# A Minibinder Against a MarR-Family Regulator

A histidine sits among the nonpolar and charged side chains of one helical stretch of the target, a DNA-binding transcriptional regulator of the MarR family. This stretch, with a nearby strand and loop, forms the site for a 65-residue minibinder. All structures and binding effects described here are computed rather than measured.

Target sequence: MVIEKKINTASVNLKSLDPLDHSLELLHFGFRGLTVEADRFLEARGLSRVHHRILYVIARADAISVGELATTLGVSNQALHRPLSHLFEQTLVQYTREPGRHRFKLLALSDAGAALEAEATERERRTLRDAFANTDADGQDAWRRVMLALAEHLN

Starting binder: MSKELEELARSLGWTEEDIEAMREFLKDPEFAGLSEEQQEDAARLASFAKEQGYPVKEFLEDEKQ

The predicted pose of the binder on its target:
Amino acid sequence: MVIEKKINTASVNLKSLDPLDHSLELLHFGFRGLTVEADRFLEARGLSRVHHRILYVIARADAISVGELATTLGVSNQALHRPLSHLFEQTLVQYTREPGRHRFKLLALSDAGAALEAEATERERRTLRDAFANTDADGQDAWRRVMLALAEHLN
Amino acid sequence: MSKELEELARSLGWTEEDIEAMREFLKDPEFAGLSEEQQEDAARLASFAKEQGYPVKEFLEDEKQ
């Protein structure tokens, strides 16, 4: 919780004086701020952030299996069954056919799914663009370096 | 395989071959512990794959990988 403004009205002293603790809080609240508009857009359509993550990965993959999708998202195949069923029900995803084979193992977005993914992601892109306007190219590069360093701990 | 799951599968248009594939899948120790809700989720997703020409057996085999 970003508390400095609310702390002026609350007794919680988060020690914004400790820069690392402040940075940890900013990571949490920054992510929430980045995703809130896309989440609202999806919620109005009976979908949630997990659906956005699924659509996002499928949109950028060159055909992806359920197993590959699960690995990318860090979840089990079983955890994807319900959200994928919701996306199929809304005709946002479909299976594709491999050339020369009769098995439809791979996921793709429908035209409607691609449009919806783009709308959700554009909301996040606008928010990030607005945030980046508070710095210059060097600041943006530094942010990307820090985020990359954090993400490398997933390996 | 519960009678409730079998009834769901038949309502989704599964053949006897499809139902047998699910029975065999649930005998696998890795998947024998799925809750009824998880089993229903898998069946509904497999049904969407089946509608698009992707046999239930092949869907379930992919789940083992």

The histidine is the target's H81, and every residue numbered above 65 likewise belongs to the target. The binder's third helix initially lies across H81, R82, L84, S85, F88 and E89, while its end and the following loop reach Y95. Each trial makes one replacement in the running best.

## The central surface and neighboring strand

The first trial models L45->F, which is predicted to enhance binding greatly. The leucine, in the binder's third helix, rests against the target's H81, L84 and F88. Phenylalanine keeps these partners, reaches V66 and adds a backbone hydrogen bond with S85, while the binder's Q52 settles against F88. The larger ring probably fills this mostly nonpolar surface better, and the variant becomes the running best.

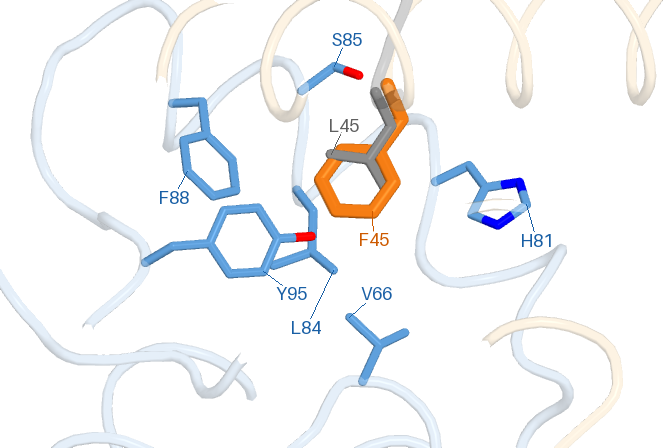
L45->F beside the target's V66, H81, L84, S85, F88 and Y95, with the old side chain gray, the new one orange and target residues blue. In every panel, a dashed line is a polar contact in that particular model; the text counts only contacts that most of the models share.

The Q52->R variant is predicted to associate far less readily than the running best. Near the end of the third helix, glutamine touches the target's F88 and Q94 and hydrogen-bonds to the backbone of Y95. Arginine lies against F88 and Y95 without that bond, and the bond between the binder's F45 and S85 also disappears. An amide seems better matched to the strand's backbone, so Q52 stays.

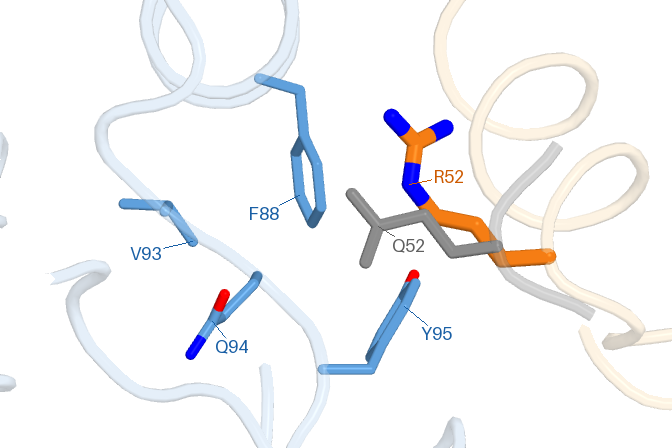
Q52->R with the target's F88, V93, Q94 and Y95.

## The fourth helix and the target's loop

With E58->Q, the modeled complex seems about as tightly bound as before. The glutamate, in the binder's fourth helix, forms a salt bridge with the target's K105, which the neutral glutamine only grazes. This ion pair apparently contributes little, and the replacement is not adopted.

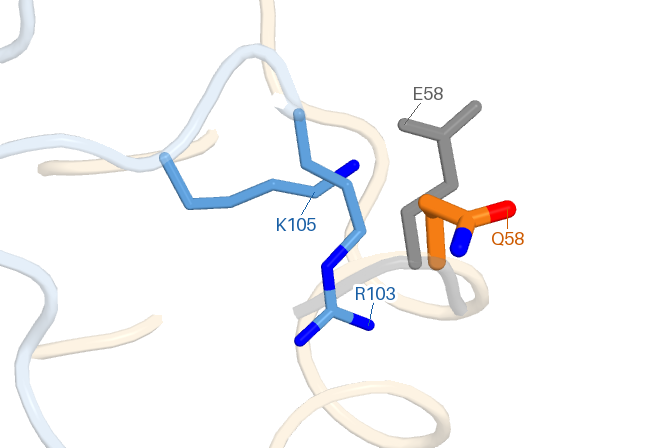
E58->Q near the target's R103 and K105.

The next trial models D62->N, which appears to impair predicted binding. The aspartate, a helical turn further on, only brushes the target's K105, and asparagine instead brushes F104. Such faint contacts explain little, although a negative charge may be useful beside this basic loop. D62 is retained.

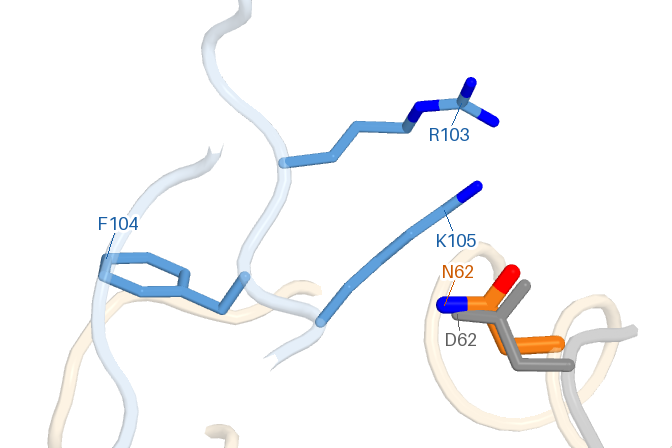
D62->N near the target's R103, F104 and K105.

The D62->L variant is expected to associate far less readily. It yields no reliable bound arrangement, so its contacts cannot be compared with the aspartate's light touch on K105. Leucine removes both charge and polarity, which may explain the larger penalty, and it is discarded.

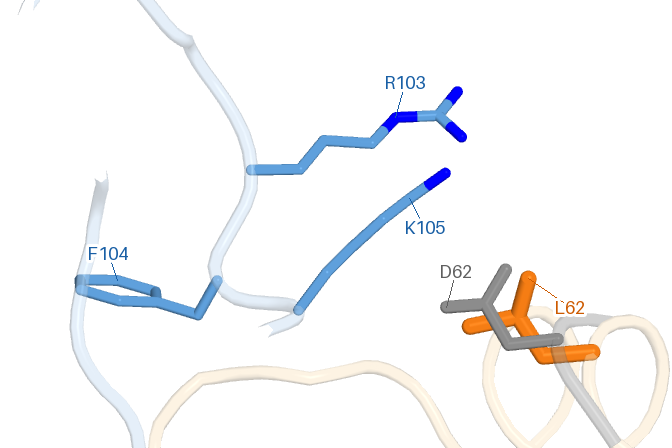
D62->L beside the target's R103, F104 and K105.

## Along the third helix

With A42->R, the predicted complex is much more loosely bound. Alanine sits just within reach of the target's H81, whereas arginine finds no stable partner and the binder shifts. The binder's L34 loses Q78, D41 moves toward H81 at the expense of close contact with R82, and F45 leaves V66. New contacts of F45 with S85 and of the binder's F59 with Y95 do not compensate. Arginine is probably too long for this space, and is set aside.

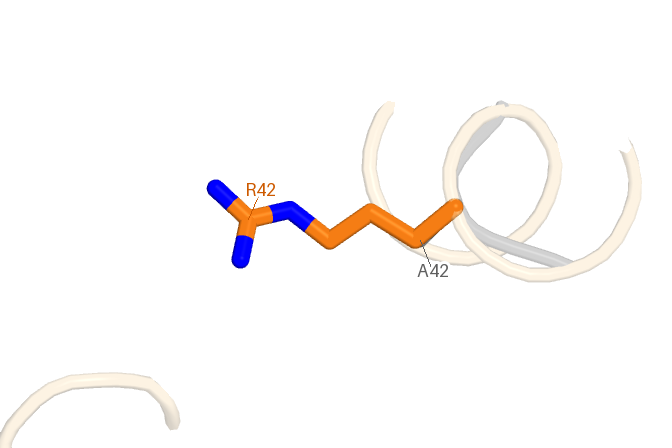
A42->R, with the old binder laid onto the new pose and no target residue close enough to be drawn.

Modeled next is R44->S, which is predicted to weaken binding severely. The arginine only skims the target's S85, yet the serine variant cannot be placed on the target with confidence. The contacts do not explain this, though serine's lower helix propensity might contribute. R44 remains.

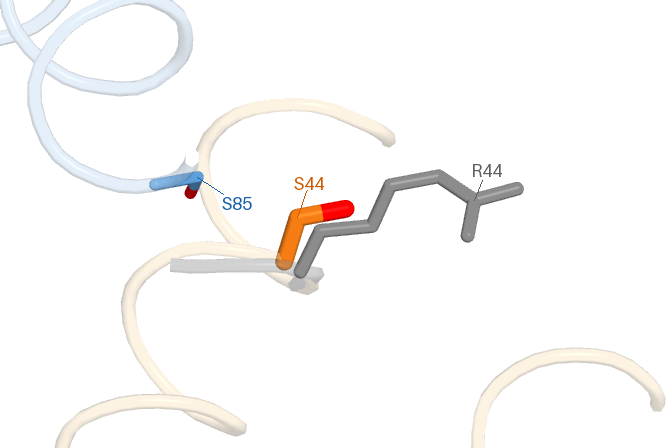
R44->S near the target's S85, with the variant laid onto the earlier design's pose.

The E37->G variant is computed to associate less readily than the running best. Early in the third helix, glutamate lies along the target's R82 and forms a salt bridge with it, while glycine scarcely reaches that residue. The lost charge pairing is the likely cost, and the glutamate is kept.

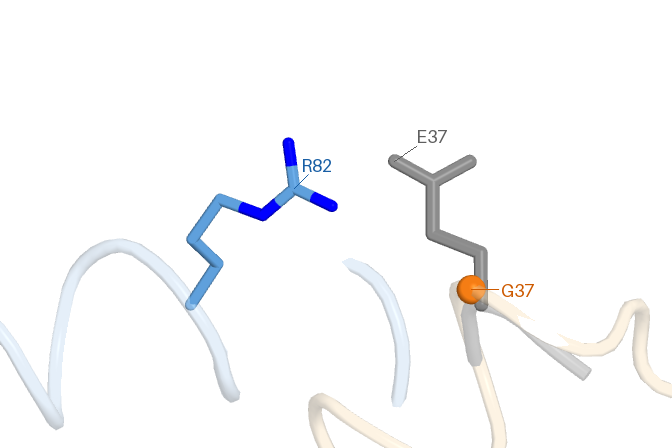
E37->G opposite the target's R82.

With Q38->F, the complex is predicted to be far looser. Glutamine makes only marginal contact with the target's Q78, and the phenylalanine variant has no dependable pose. A bulky ring may fit poorly at this polar edge, but no contacts are available to confirm that. The replacement is dropped.

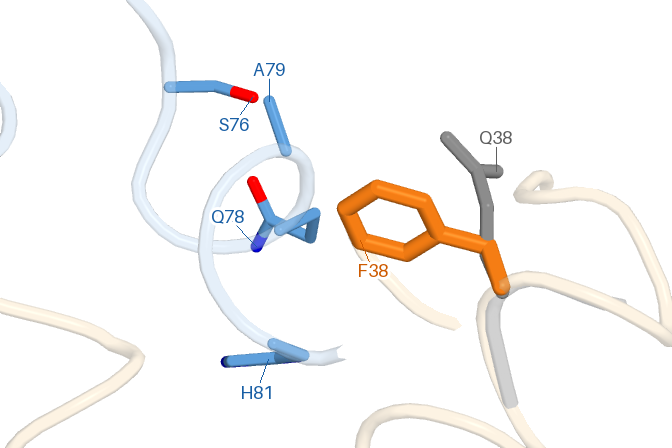
Q38->F near the target's S76, Q78, A79 and H81, with the variant laid onto the earlier design's pose.

The following trial models Q52->M, and predicted binding declines. Methionine touches the target's Y95 but gives up glutamine's contacts with F88 and Q94 and its backbone hydrogen bond. A new salt bridge between the binder's E58 and the target's R103 does not offset this. As with arginine, the missing hydrogen bond is a plausible cause, and Q52 again stays.

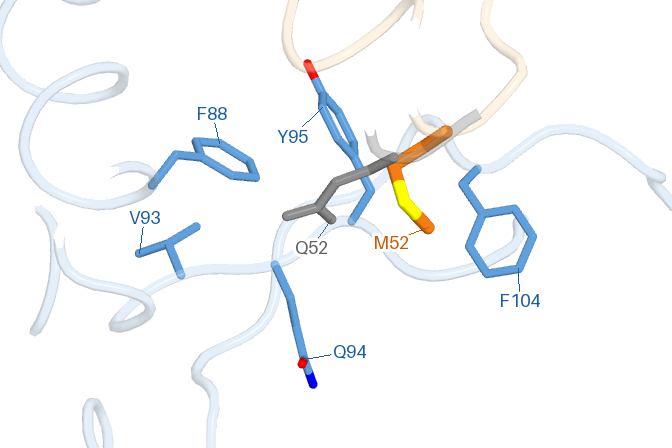
Q52->M with the target's F88, V93, Q94, Y95 and F104.

The E37->Y variant is expected to associate much less readily. Tyrosine loses the salt bridge and hardly meets the target's R82. Both replacements here suggest that the acid matters, and poorly accommodated bulk may explain why tyrosine fares worse than glycine. It is not carried forward.

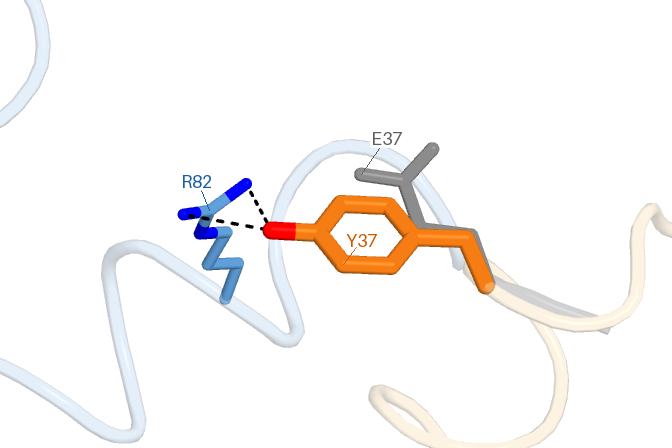
E37->Y opposite the target's R82.

With F48->H, the modeled complex seems more tightly bound. Both rings lie against the target's S85, F88 and E89, so the contacts alone do not explain the gain. Histidine's polar ring may better suit the serine and glutamate, and in later models it hydrogen-bonds to E89. This variant becomes the running best.

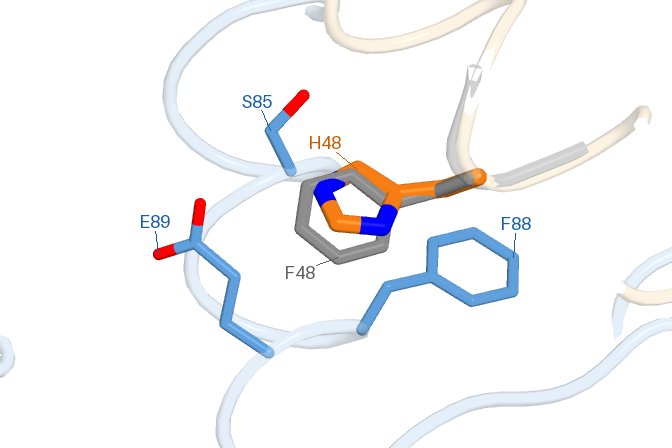
F48->H against the target's S85, F88 and E89.

The next replacement modeled is A42->T, which is predicted to strengthen binding greatly. Where alanine scarcely meets the target's H81, threonine presses against it and forms a hydrogen bond, and the binder's F31 gains contact with Q78. A compact hydroxyl-bearing side chain apparently suits a space that arginine does not. T42 joins F45 and H48 in the running best.

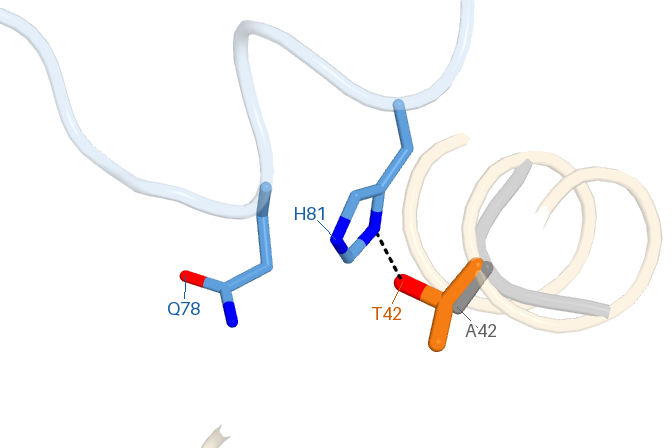
A42->T beside the target's Q78 and H81.

## The loop contacts and the center

The Y54->Q variant is predicted to associate about as readily as the running best. Tyrosine, in the loop after the binder's third helix, touches the target's Y95, F104 and K105. Glutamine loses F104 but keeps the others and hydrogen-bonds to Y95. The binder's D62 and Q65 pick up F104, while D62 loses a salt bridge it has by now formed with K105. These exchanges seem to cancel, and Y54 is retained.

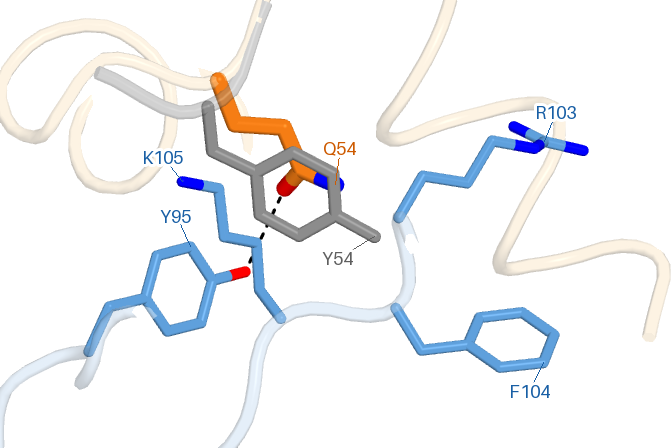
Y54->Q with the target's Y95, R103, F104 and K105.

With D62->R, the computed complex is much more loosely bound. Aspartate lies against the target's K105 and pairs with its charge, whereas arginine rests on F104 instead. All three replacements here remove the negative charge, and this one probably adds repulsion from the basic loop. The aspartate stays.

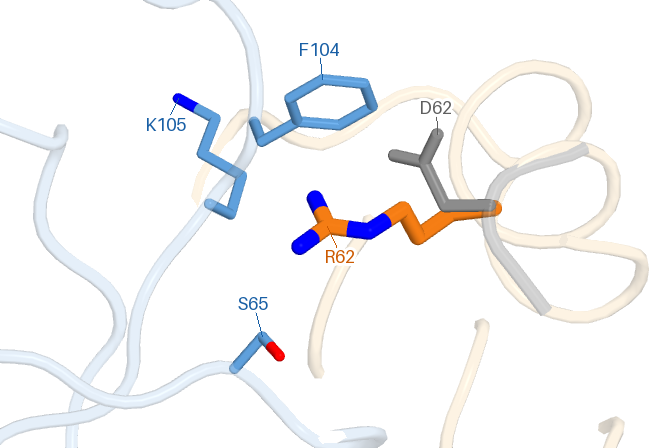
D62->R near the target's S65, F104 and K105.

Also modeled is F45->S, which is predicted to impair binding sharply. Phenylalanine now spans the target's V66, H81, L84, F88 and Y95. Serine hydrogen-bonds to H81 and S85 but leaves the nonpolar residues uncovered. The binder's T42 switches its hydrogen bond from H81 to Q78, F31 loses Q78, and H48 loses its bond to E89. The new polar bonds seem a poor substitute for a buried ring, so F45 is kept.

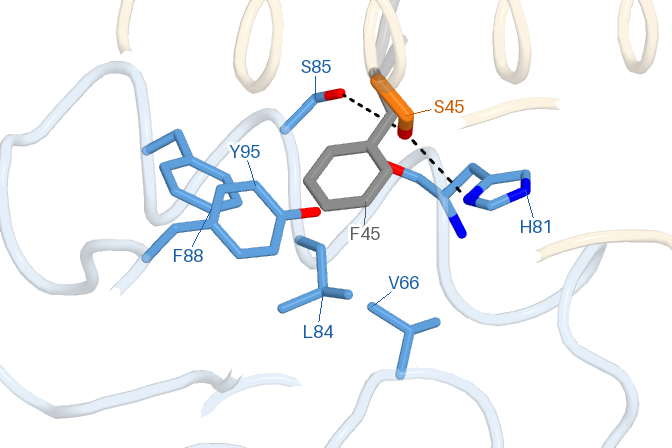
F45->S among the target's V66, H81, L84, S85, F88 and Y95.

## The interface as a whole

The best design overall carries A42->T + L45->F + F48->H. Its interface is modeled with confidence, and its predicted binding is far better than that of the starting design.

Final binder: MSKELEELARSLGWTEEDIEAMREFLKDPEFAGLSEEQQEDTARFASHAKEQGYPVKEFLEDEKQ

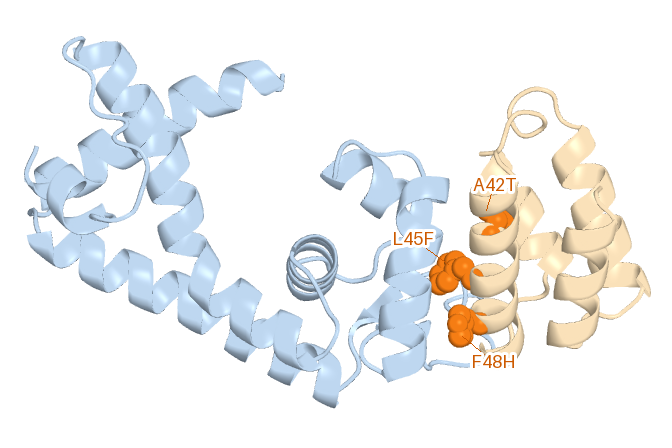
The whole final complex, with the target pale blue, the binder pale orange and the side chains that differ from the start as orange spheres.

The predictions favor a large aromatic side chain at binder position 45, covering the target's V66, H81, L84, F88 and Y95. Around it they favor well-placed polar groups: threonine at 42 for H81, histidine at 48 for E89, and glutamine at 52 for the backbone of Y95. Acids are preferred at the flanks, with E37 facing R82 and D62 facing K105. The binder's D41 and E63 also meet R82 and H81, respectively, but are untested.

Binder positions 54 and 58 tolerate glutamine, while Q38 and R44 seem worth keeping despite their faint contacts. The models argue against a small polar residue at 45, arginine at 42, giving up the amide at 52, and removing the negative charge at 37 or 62.